How can a binder grip a surface where opposite charges lie beside nonpolar side chains and exposed backbone? Charged and polar groups need partners to replace the water they lose, while nonpolar ones need a close fit. The target, a conserved domain protein from Alphaproteobacteria, poses this problem across a helix, a strand and adjoining loops.

Target sequence: MAAIYRVEGMTCQGCANSVSRAIETQTGATRALVDLTAGTVSVEGQVSEAEVRSAIEAAGFDFKGTV

Starting nanobody: EVQLVESGGGLVQPGGSLRLSCAASGFTFEIDDSIHWVRRAPGKGEELVARIFLDDGTTYYADSVKGRFTISADISKNTAYLQMNSLRVEDTAVYYCARSRKYDIGGYGIIVSEHWGQGTLVTVSS

A model of the two together, with the target as the first chain:
Amino acid sequence: MAAIYRVEGMTCQGCANSVSRAIETQTGATRALVDLTAGTVSVEGQVSEAEVRSAIEAAGFDFKGTV
Amino acid sequence: EVQLVESGGGLVQPGGSLRLSCAASGFTFEIDDSIHWVRRAPGKGEELVARIFLDDGTTYYADSVKGRFTISADISKNTAYLQMNSLRVEDTAVYYCARSRKYDIGGYGIIVSEHWGQGTLVTVSS
């Protein structure tokens, strides 16, 4: 089951890589897939919204909630 | 042709230890890869147990296994390992390993290519 979150501040592929890596290293997500056009990240695994928010904000990006 | 093969599962008493192996065949582990172990108990969802990134050795462990399990990899042998100590009945599951590689798609985001093993059963019972 995947949850999709809005993230502002991802302006390039390097930003997408940073968001993905932060989620994978700080949470139990099995996948973190970024859509730069939509400004979203799809997170799979048994991971809470709070954990995802913490990882995204620690990486320096704006967590904007669920889609 | 491309395979990950898990081994090392079996029956063990609570408090015992097992070491699982995950060997690549038909391809090699690369520095940009991550290797992870997930487990699935009957009737339950998939739980990420541990992950290792091959570029810098960064690891993640589920809280349920921290201090008891250790993930490692030997790139020269194309093999990753999960050392499981102080096993509990709730660790009973089929354990799967996976190799993940991320890549961009022309600036549209990130996608993942994954290869999975067939699983190895770990049963912890007295």

Every structure here is computed, and every verdict on binding is predicted rather than measured. Numbering runs sequentially along each chain, and residues belong to the binder unless marked as the target's.

The starting nanobody is the first working design. In its CDR2 loop, Phe53 lies against the target helix, while Asp55 and Asp56 form salt bridges with target Arg21. In CDR3, Lys102 pairs with target Glu24 and Glu114 with target Arg31, while the backbone hydrogen-bonds to target Val34 and Leu36.

Trial 1. What does p.Phe53Tyr + p.Lys102His + p.Val112Ser do?

Result: It is predicted to be very harmful. Phe53 originally rests on target Arg21, Glu24 and Thr25, Lys102 bonds to target Ser20 and Glu24, and Val112 touches target Leu33. The variant cannot be placed reliably. Histidine, shorter and mostly uncharged, may forfeit the salt bridge, but no single substitution can be blamed.

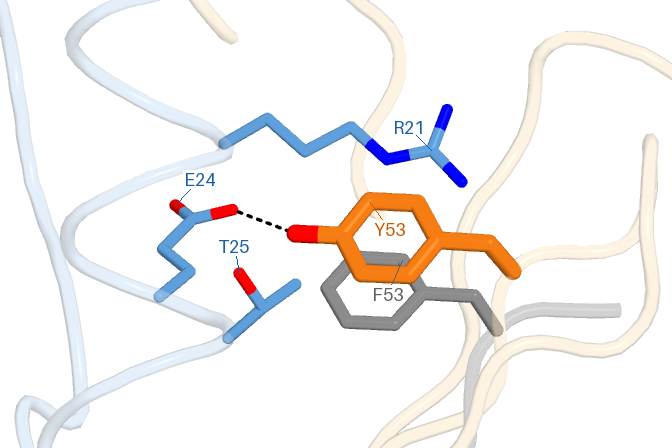
The p.Phe53Tyr substitution beside target Arg21, Glu24 and Thr25, with the old side chain gray, the new one orange and target residues blue. Dashes in these pictures mark polar contacts in a single prediction; some don't hold up in repeat predictions, and the text doesn't count them.

Trial 2. Does removing a CDR3 charge with p.Asp104Asn matter?

Result: It is predicted to be neutral and is not kept. Aspartate leans on target Gln13, and the similarly sized asparagine keeps that contact while adding a hydrogen bond to it. The new bond may do little more than replace one with water.

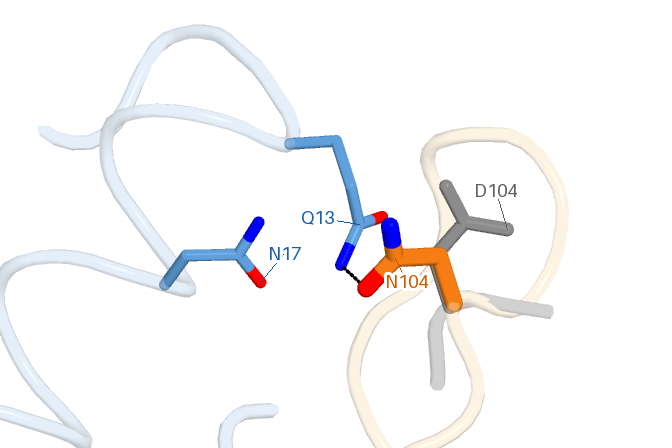
The p.Asp104Asn substitution with target Gln13 and Asn17.

Trial 3. How does p.Asp104Ser + p.Ile110Phe + p.Glu114Arg, all in CDR3, fare?

Result: It scores far below the working design. Beforehand, Asp104 meets target Gln13, Ile110 sits against target Ala16 and Asn17, and Glu114 pairs with target Arg31. The new contacts are uncertain. Repulsion between arginines is a plausible cause, as is crowding by phenylalanine.

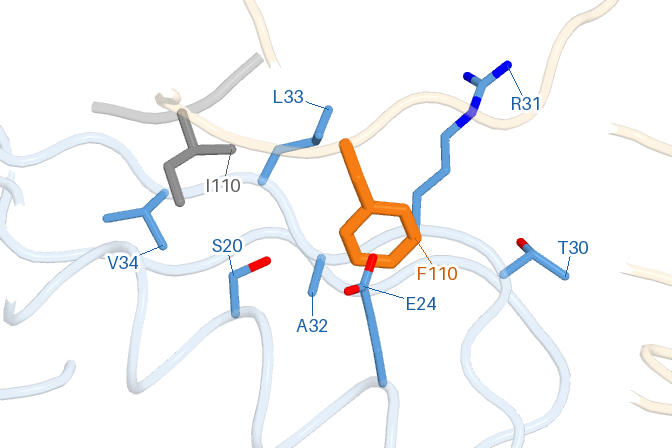
The p.Ile110Phe substitution, overlaid on the working design's pose, with target Ser20, Glu24 and Thr30 through Val34.

Trial 4. What follows from p.Asp55Ser + p.Thr58Tyr + p.Lys102Gly?

Result: It is expected to hurt greatly. The side chains that paired Asp55 with target Arg21 and Lys102 with target Glu24 are gone, and a large ring replaces CDR2's Thr58, which touched target Thr25. Lost charge pairing may be responsible, though there is no dependable model of the complex to confirm it.

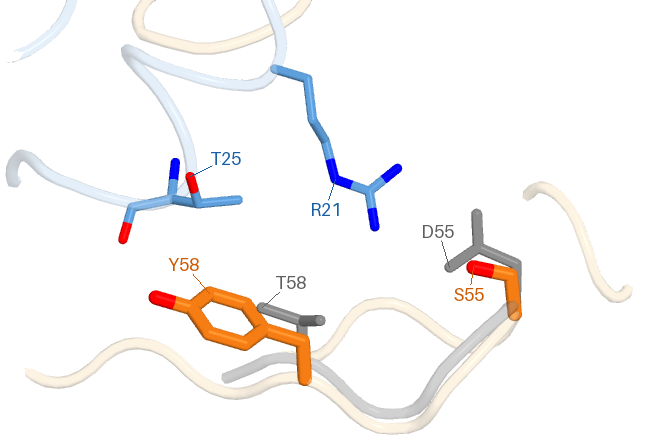
The p.Thr58Tyr and p.Asp55Ser substitutions with target Arg21 and Thr25.

Trial 5. What about p.Phe53Tyr + p.Ile111Val + p.Glu114Ser?

Result: It underperforms in silico by a wide margin. The ring facing the target helix gains a hydroxyl, Ile111 shrinks where it only grazed target Leu33, and serine cannot reproduce Glu114's salt bridge to target Arg31. How this variant sits is unresolved, and the effects cannot be separated.

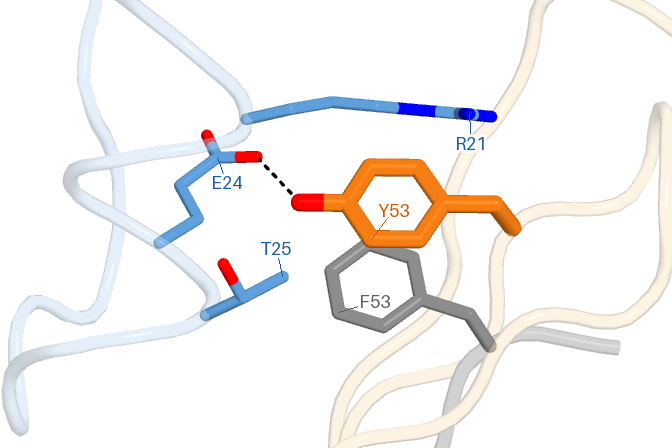
The p.Phe53Tyr substitution near target Arg21, Glu24 and Thr25.

Trial 6. How does CDR2 respond to p.Asp56Ser?

Result: The substitution is predicted to be harmless, but brings no gain and is not adopted. The salt bridge to target Arg21 dwindles to a faint touch, while Ile110 gains packing against target Val34. Asp56 may be dispensable because neighboring Asp55 still serves the same arginine.

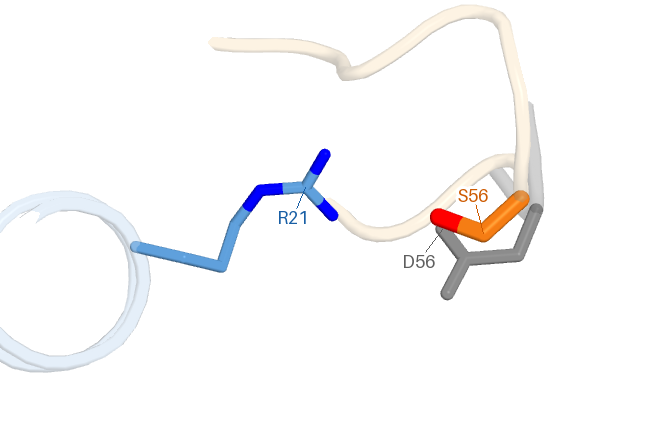
The p.Asp56Ser substitution with target Arg21.

Trial 7. What happens when p.Gly109Asn adds a side chain to CDR3?

Result: The variant scores level with the working design, which stays unchanged. Glycine's backbone bonded to target Gln13, whereas asparagine hydrogen-bonds to target Asn17 and the backbone of target Val34, and lies against target Leu33 and Val34. Lys102 and Asp104 also gain contacts. However, Tyr108 loses its backbone bond to target Leu36 and Ile110 leaves the helix, so gains and losses may cancel.

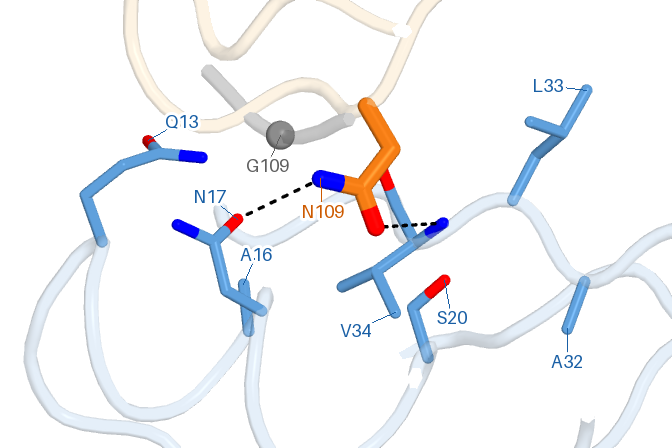
The p.Gly109Asn substitution with target Gln13, Asn17, Leu33, Val34 and their neighbors.

Trial 8. Where does p.Phe53Ser + p.Asp55Ala + p.Tyr108Arg land?

Result: It is predicted to be strongly deleterious. It removes the ring covering the target helix and an acid paired with target Arg21, and adds a charge where Tyr108 bonded to target Leu36 through its backbone. No reliable arrangement emerges, so a weakened CDR2 is only one possible explanation.

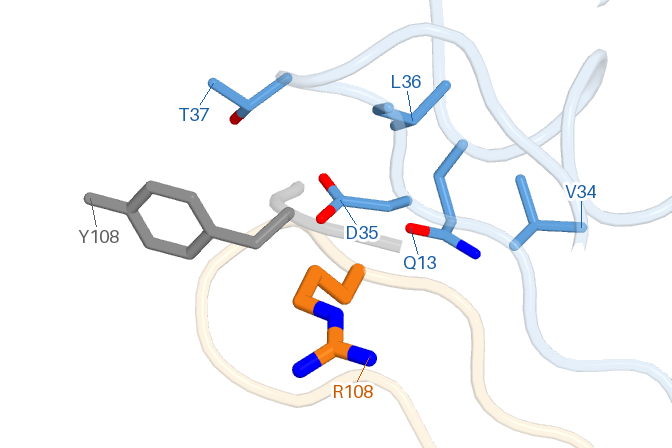
The p.Tyr108Arg substitution with target Gln13 and Val34 through Thr37.

Trial 9. How does p.Phe53Tyr + p.Asp104Asn + p.Glu114Ser compare?

Result: It scores below the working design. The original residues meet the target's helix, Gln13 and Arg31 respectively, but their replacements cannot be located with confidence. Since p.Asp104Asn alone was neutral, suspicion falls on the pair shared with trial 5.

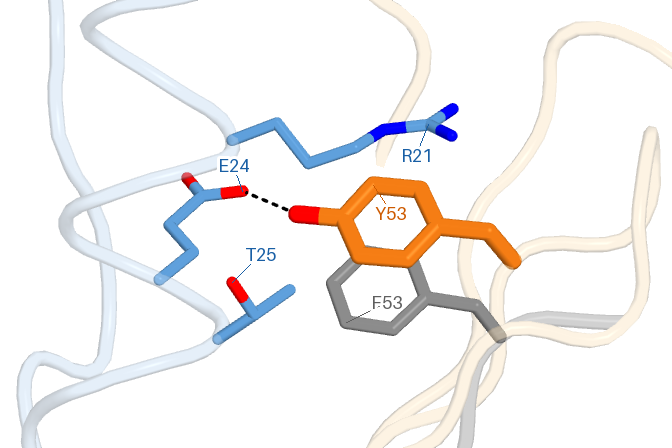
The p.Phe53Tyr substitution alongside target Arg21, Glu24 and Thr25.

Trial 10. What is the effect of p.Asp55Glu + p.Gly107Val + p.Glu114Asp, which preserves every charge?

Result: It is expected to hurt. The acids paired with target Arg21 and Arg31 grow longer and shorter respectively, and branched valine replaces a CDR3 glycine that brushed target Gln13 and Leu36. The bound geometry is uncertain, but altered reach or a constrained loop could be the cause.

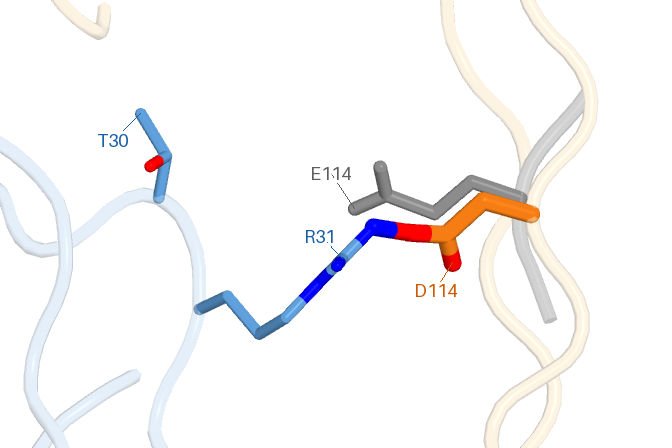
The p.Glu114Asp substitution with target Thr30 and Arg31.

Trial 11. What comes of p.Phe53Trp + p.Tyr108Leu + p.Gly109Leu?

Result: It outperforms the working design in silico and replaces it. Trp53 covers target Arg21, Glu24 and Thr25, as phenylalanine did. Leu108 rests on target Asp35, and the backbone bond to target Leu36 passes from position 108 to Gly107. Leu109 trades glycine's bond to target Gln13 for packing against target Ala16, Asn17 and Val34, with a backbone bond to that valine.

The binder shifts as well. Lys102 and Ile111 settle against target Leu33, while Thr58 leaves target Thr25 and Arg51 loses some contacts. Greater nonpolar burial may explain the gain, but credit belongs to the combination.

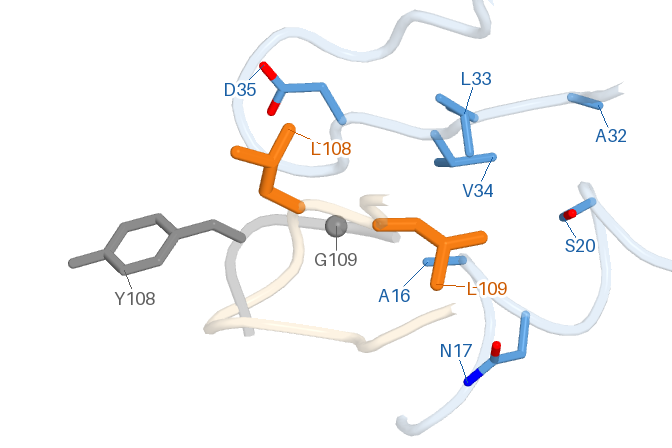
The p.Gly109Leu and p.Tyr108Leu substitutions with target Ala16, Asn17, Ser20 and Ala32 through Asp35.

Trial 12. On this new background, what does p.Gly107Asn + p.Ile111Val do?

Result: It is predicted to be harmful and is dropped. Asn107 keeps the backbone bond to target Leu36, adds packing there and hydrogen-bonds to target Thr37. Val111, like isoleucine, touches target Arg31 and Leu33. Leu109 loses target Ala16, but the contacts mostly grow and do not readily explain the decline.

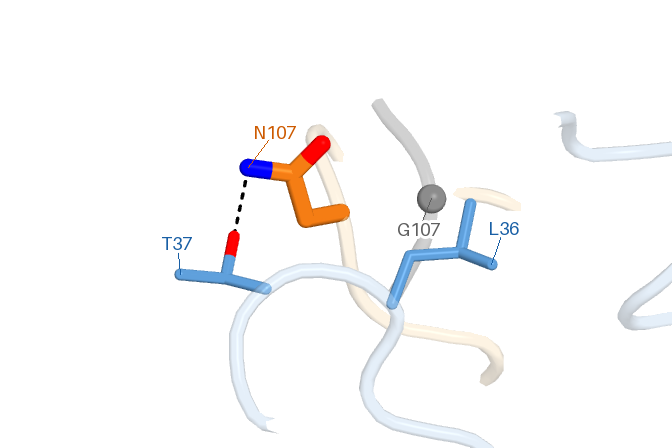
The p.Gly107Asn substitution with target Leu36 and Thr37.

Trial 13. What if p.Tyr103Glu + p.Asp104Asn moves a negative charge along CDR3?

Result: The pair is predicted to be beneficial and is carried forward. Asp104 only skimmed target Ala16 and Asn17, whereas Asn104 lies against target Gln13 and hydrogen-bonds to target Asn17. Position 103 has no lasting target contact before or after. Asparagine is the visible change, yet it was neutral in the starting design, so an indirect contribution from Glu103 remains possible.

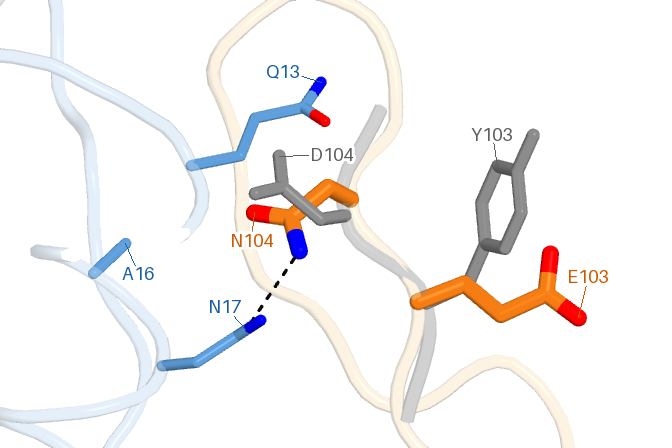
The p.Asp104Asn and p.Tyr103Glu substitutions with target Gln13, Ala16 and Asn17.

Trial 14. How does p.Trp53Tyr + p.Glu114Ser turn out?

Result: It scores far below the working design. Tyr53 still covers target Arg21 and Thr25, but hydrogen-bonds to target Glu24 instead of packing against it. Ser114 loses the salt bridge to target Arg31 and finds no steady partner. New contacts from Arg51 and Tyr60 apparently fail to compensate, and either substitution could contribute.

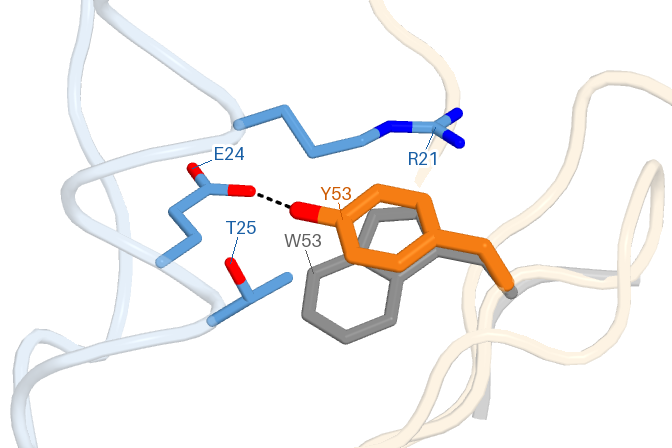
The p.Trp53Tyr substitution with target Arg21, Glu24 and Thr25.

Trial 15. What does an aromatic ring do in p.Gly107Tyr?

Result: It is expected to help and joins the working design. Tyr107 retains the backbone bond to target Leu36 and now nestles against that residue, while the Gly106 backbone gains a bond to target Gln13. A broad ring may cover the leucine especially well. Valine and asparagine here belonged to lower-scoring variants, but neither was tried alone.

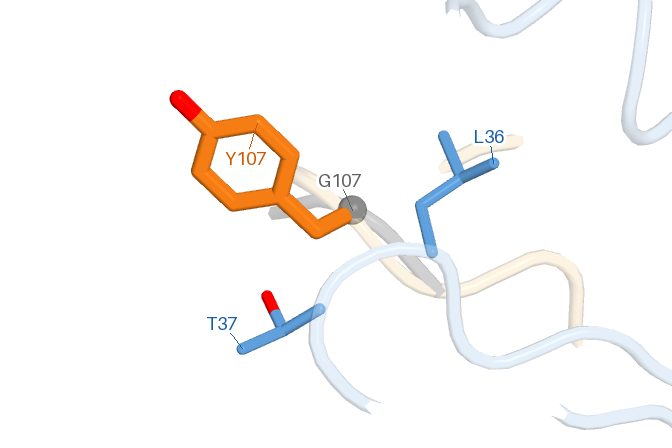
The p.Gly107Tyr substitution with target Leu36 and Thr37.

Trial 16. What does the same ring do in p.Glu114Tyr?

Result: It is predicted to be highly deleterious and is discarded. The salt bridge to target Arg31 gives way to a glancing contact, and Leu109 loses target Ala16. This trial isolates position 114 and suggests that its charge pairing matters, consistent with the declines of variants carrying arginine, serine or the shorter aspartate.

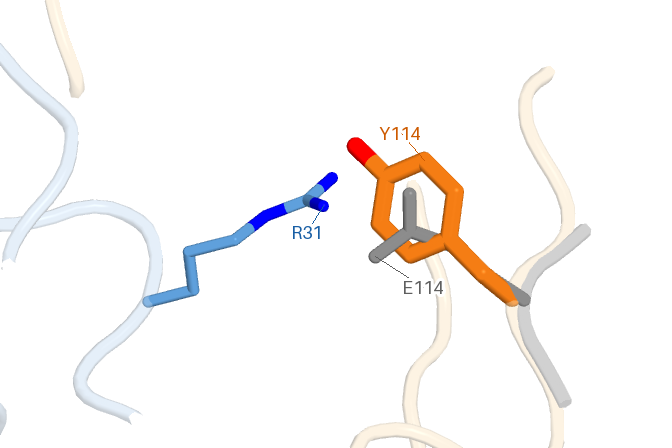
The p.Glu114Tyr substitution with target Arg31.

The best design overall comes from trial 15 and carries p.Phe53Trp + p.Tyr103Glu + p.Asp104Asn + p.Gly107Tyr + p.Tyr108Leu + p.Gly109Leu. It far outperforms the start in silico, and its interface is predicted with confidence.

Final sequence: EVQLVESGGGLVQPGGSLRLSCAASGFTFEIDDSIHWVRRAPGKGEELVARIWLDDGTTYYADSVKGRFTISADISKNTAYLQMNSLRVEDTAVYYCARSRKENIGYLLIIVSEHWGQGTLVTVSS

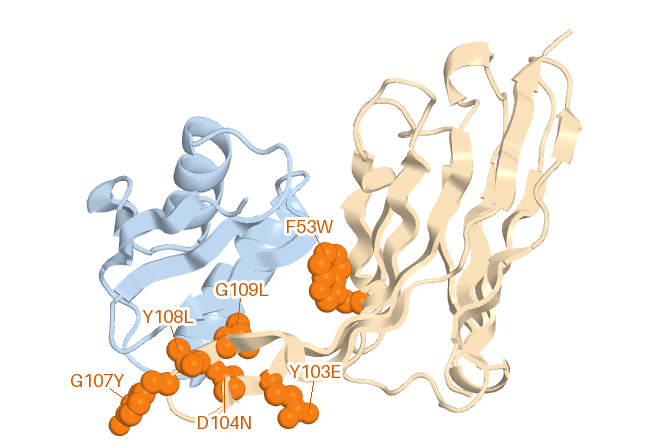
The final complex, with the target pale blue, the binder pale orange and side chains that differ from the start as orange spheres.

What does this target want? The predictions favor long, complementary charges, most clearly Glu114 for target Arg31. They also support keeping Lys102 for target Glu24 and Asp55 for target Arg21, though these were changed only in combinations, while Asp56 appears replaceable.

Around those charges, the predictions favor nonpolar packing joined to backbone pairing: Tyr107 on target Leu36 and, as a group, Trp53 on the helix, Leu108 on target Asp35 and Leu109 on target Ala16 and Val34. A neutral amide at 104, accompanied by Glu103, suits target Gln13 and Asn17. They disfavor replacing Glu114, and every combination that altered Lys102 or Asp55 or put tyrosine or serine at 53. An extra hydrogen bond alone is no assurance of better predicted binding.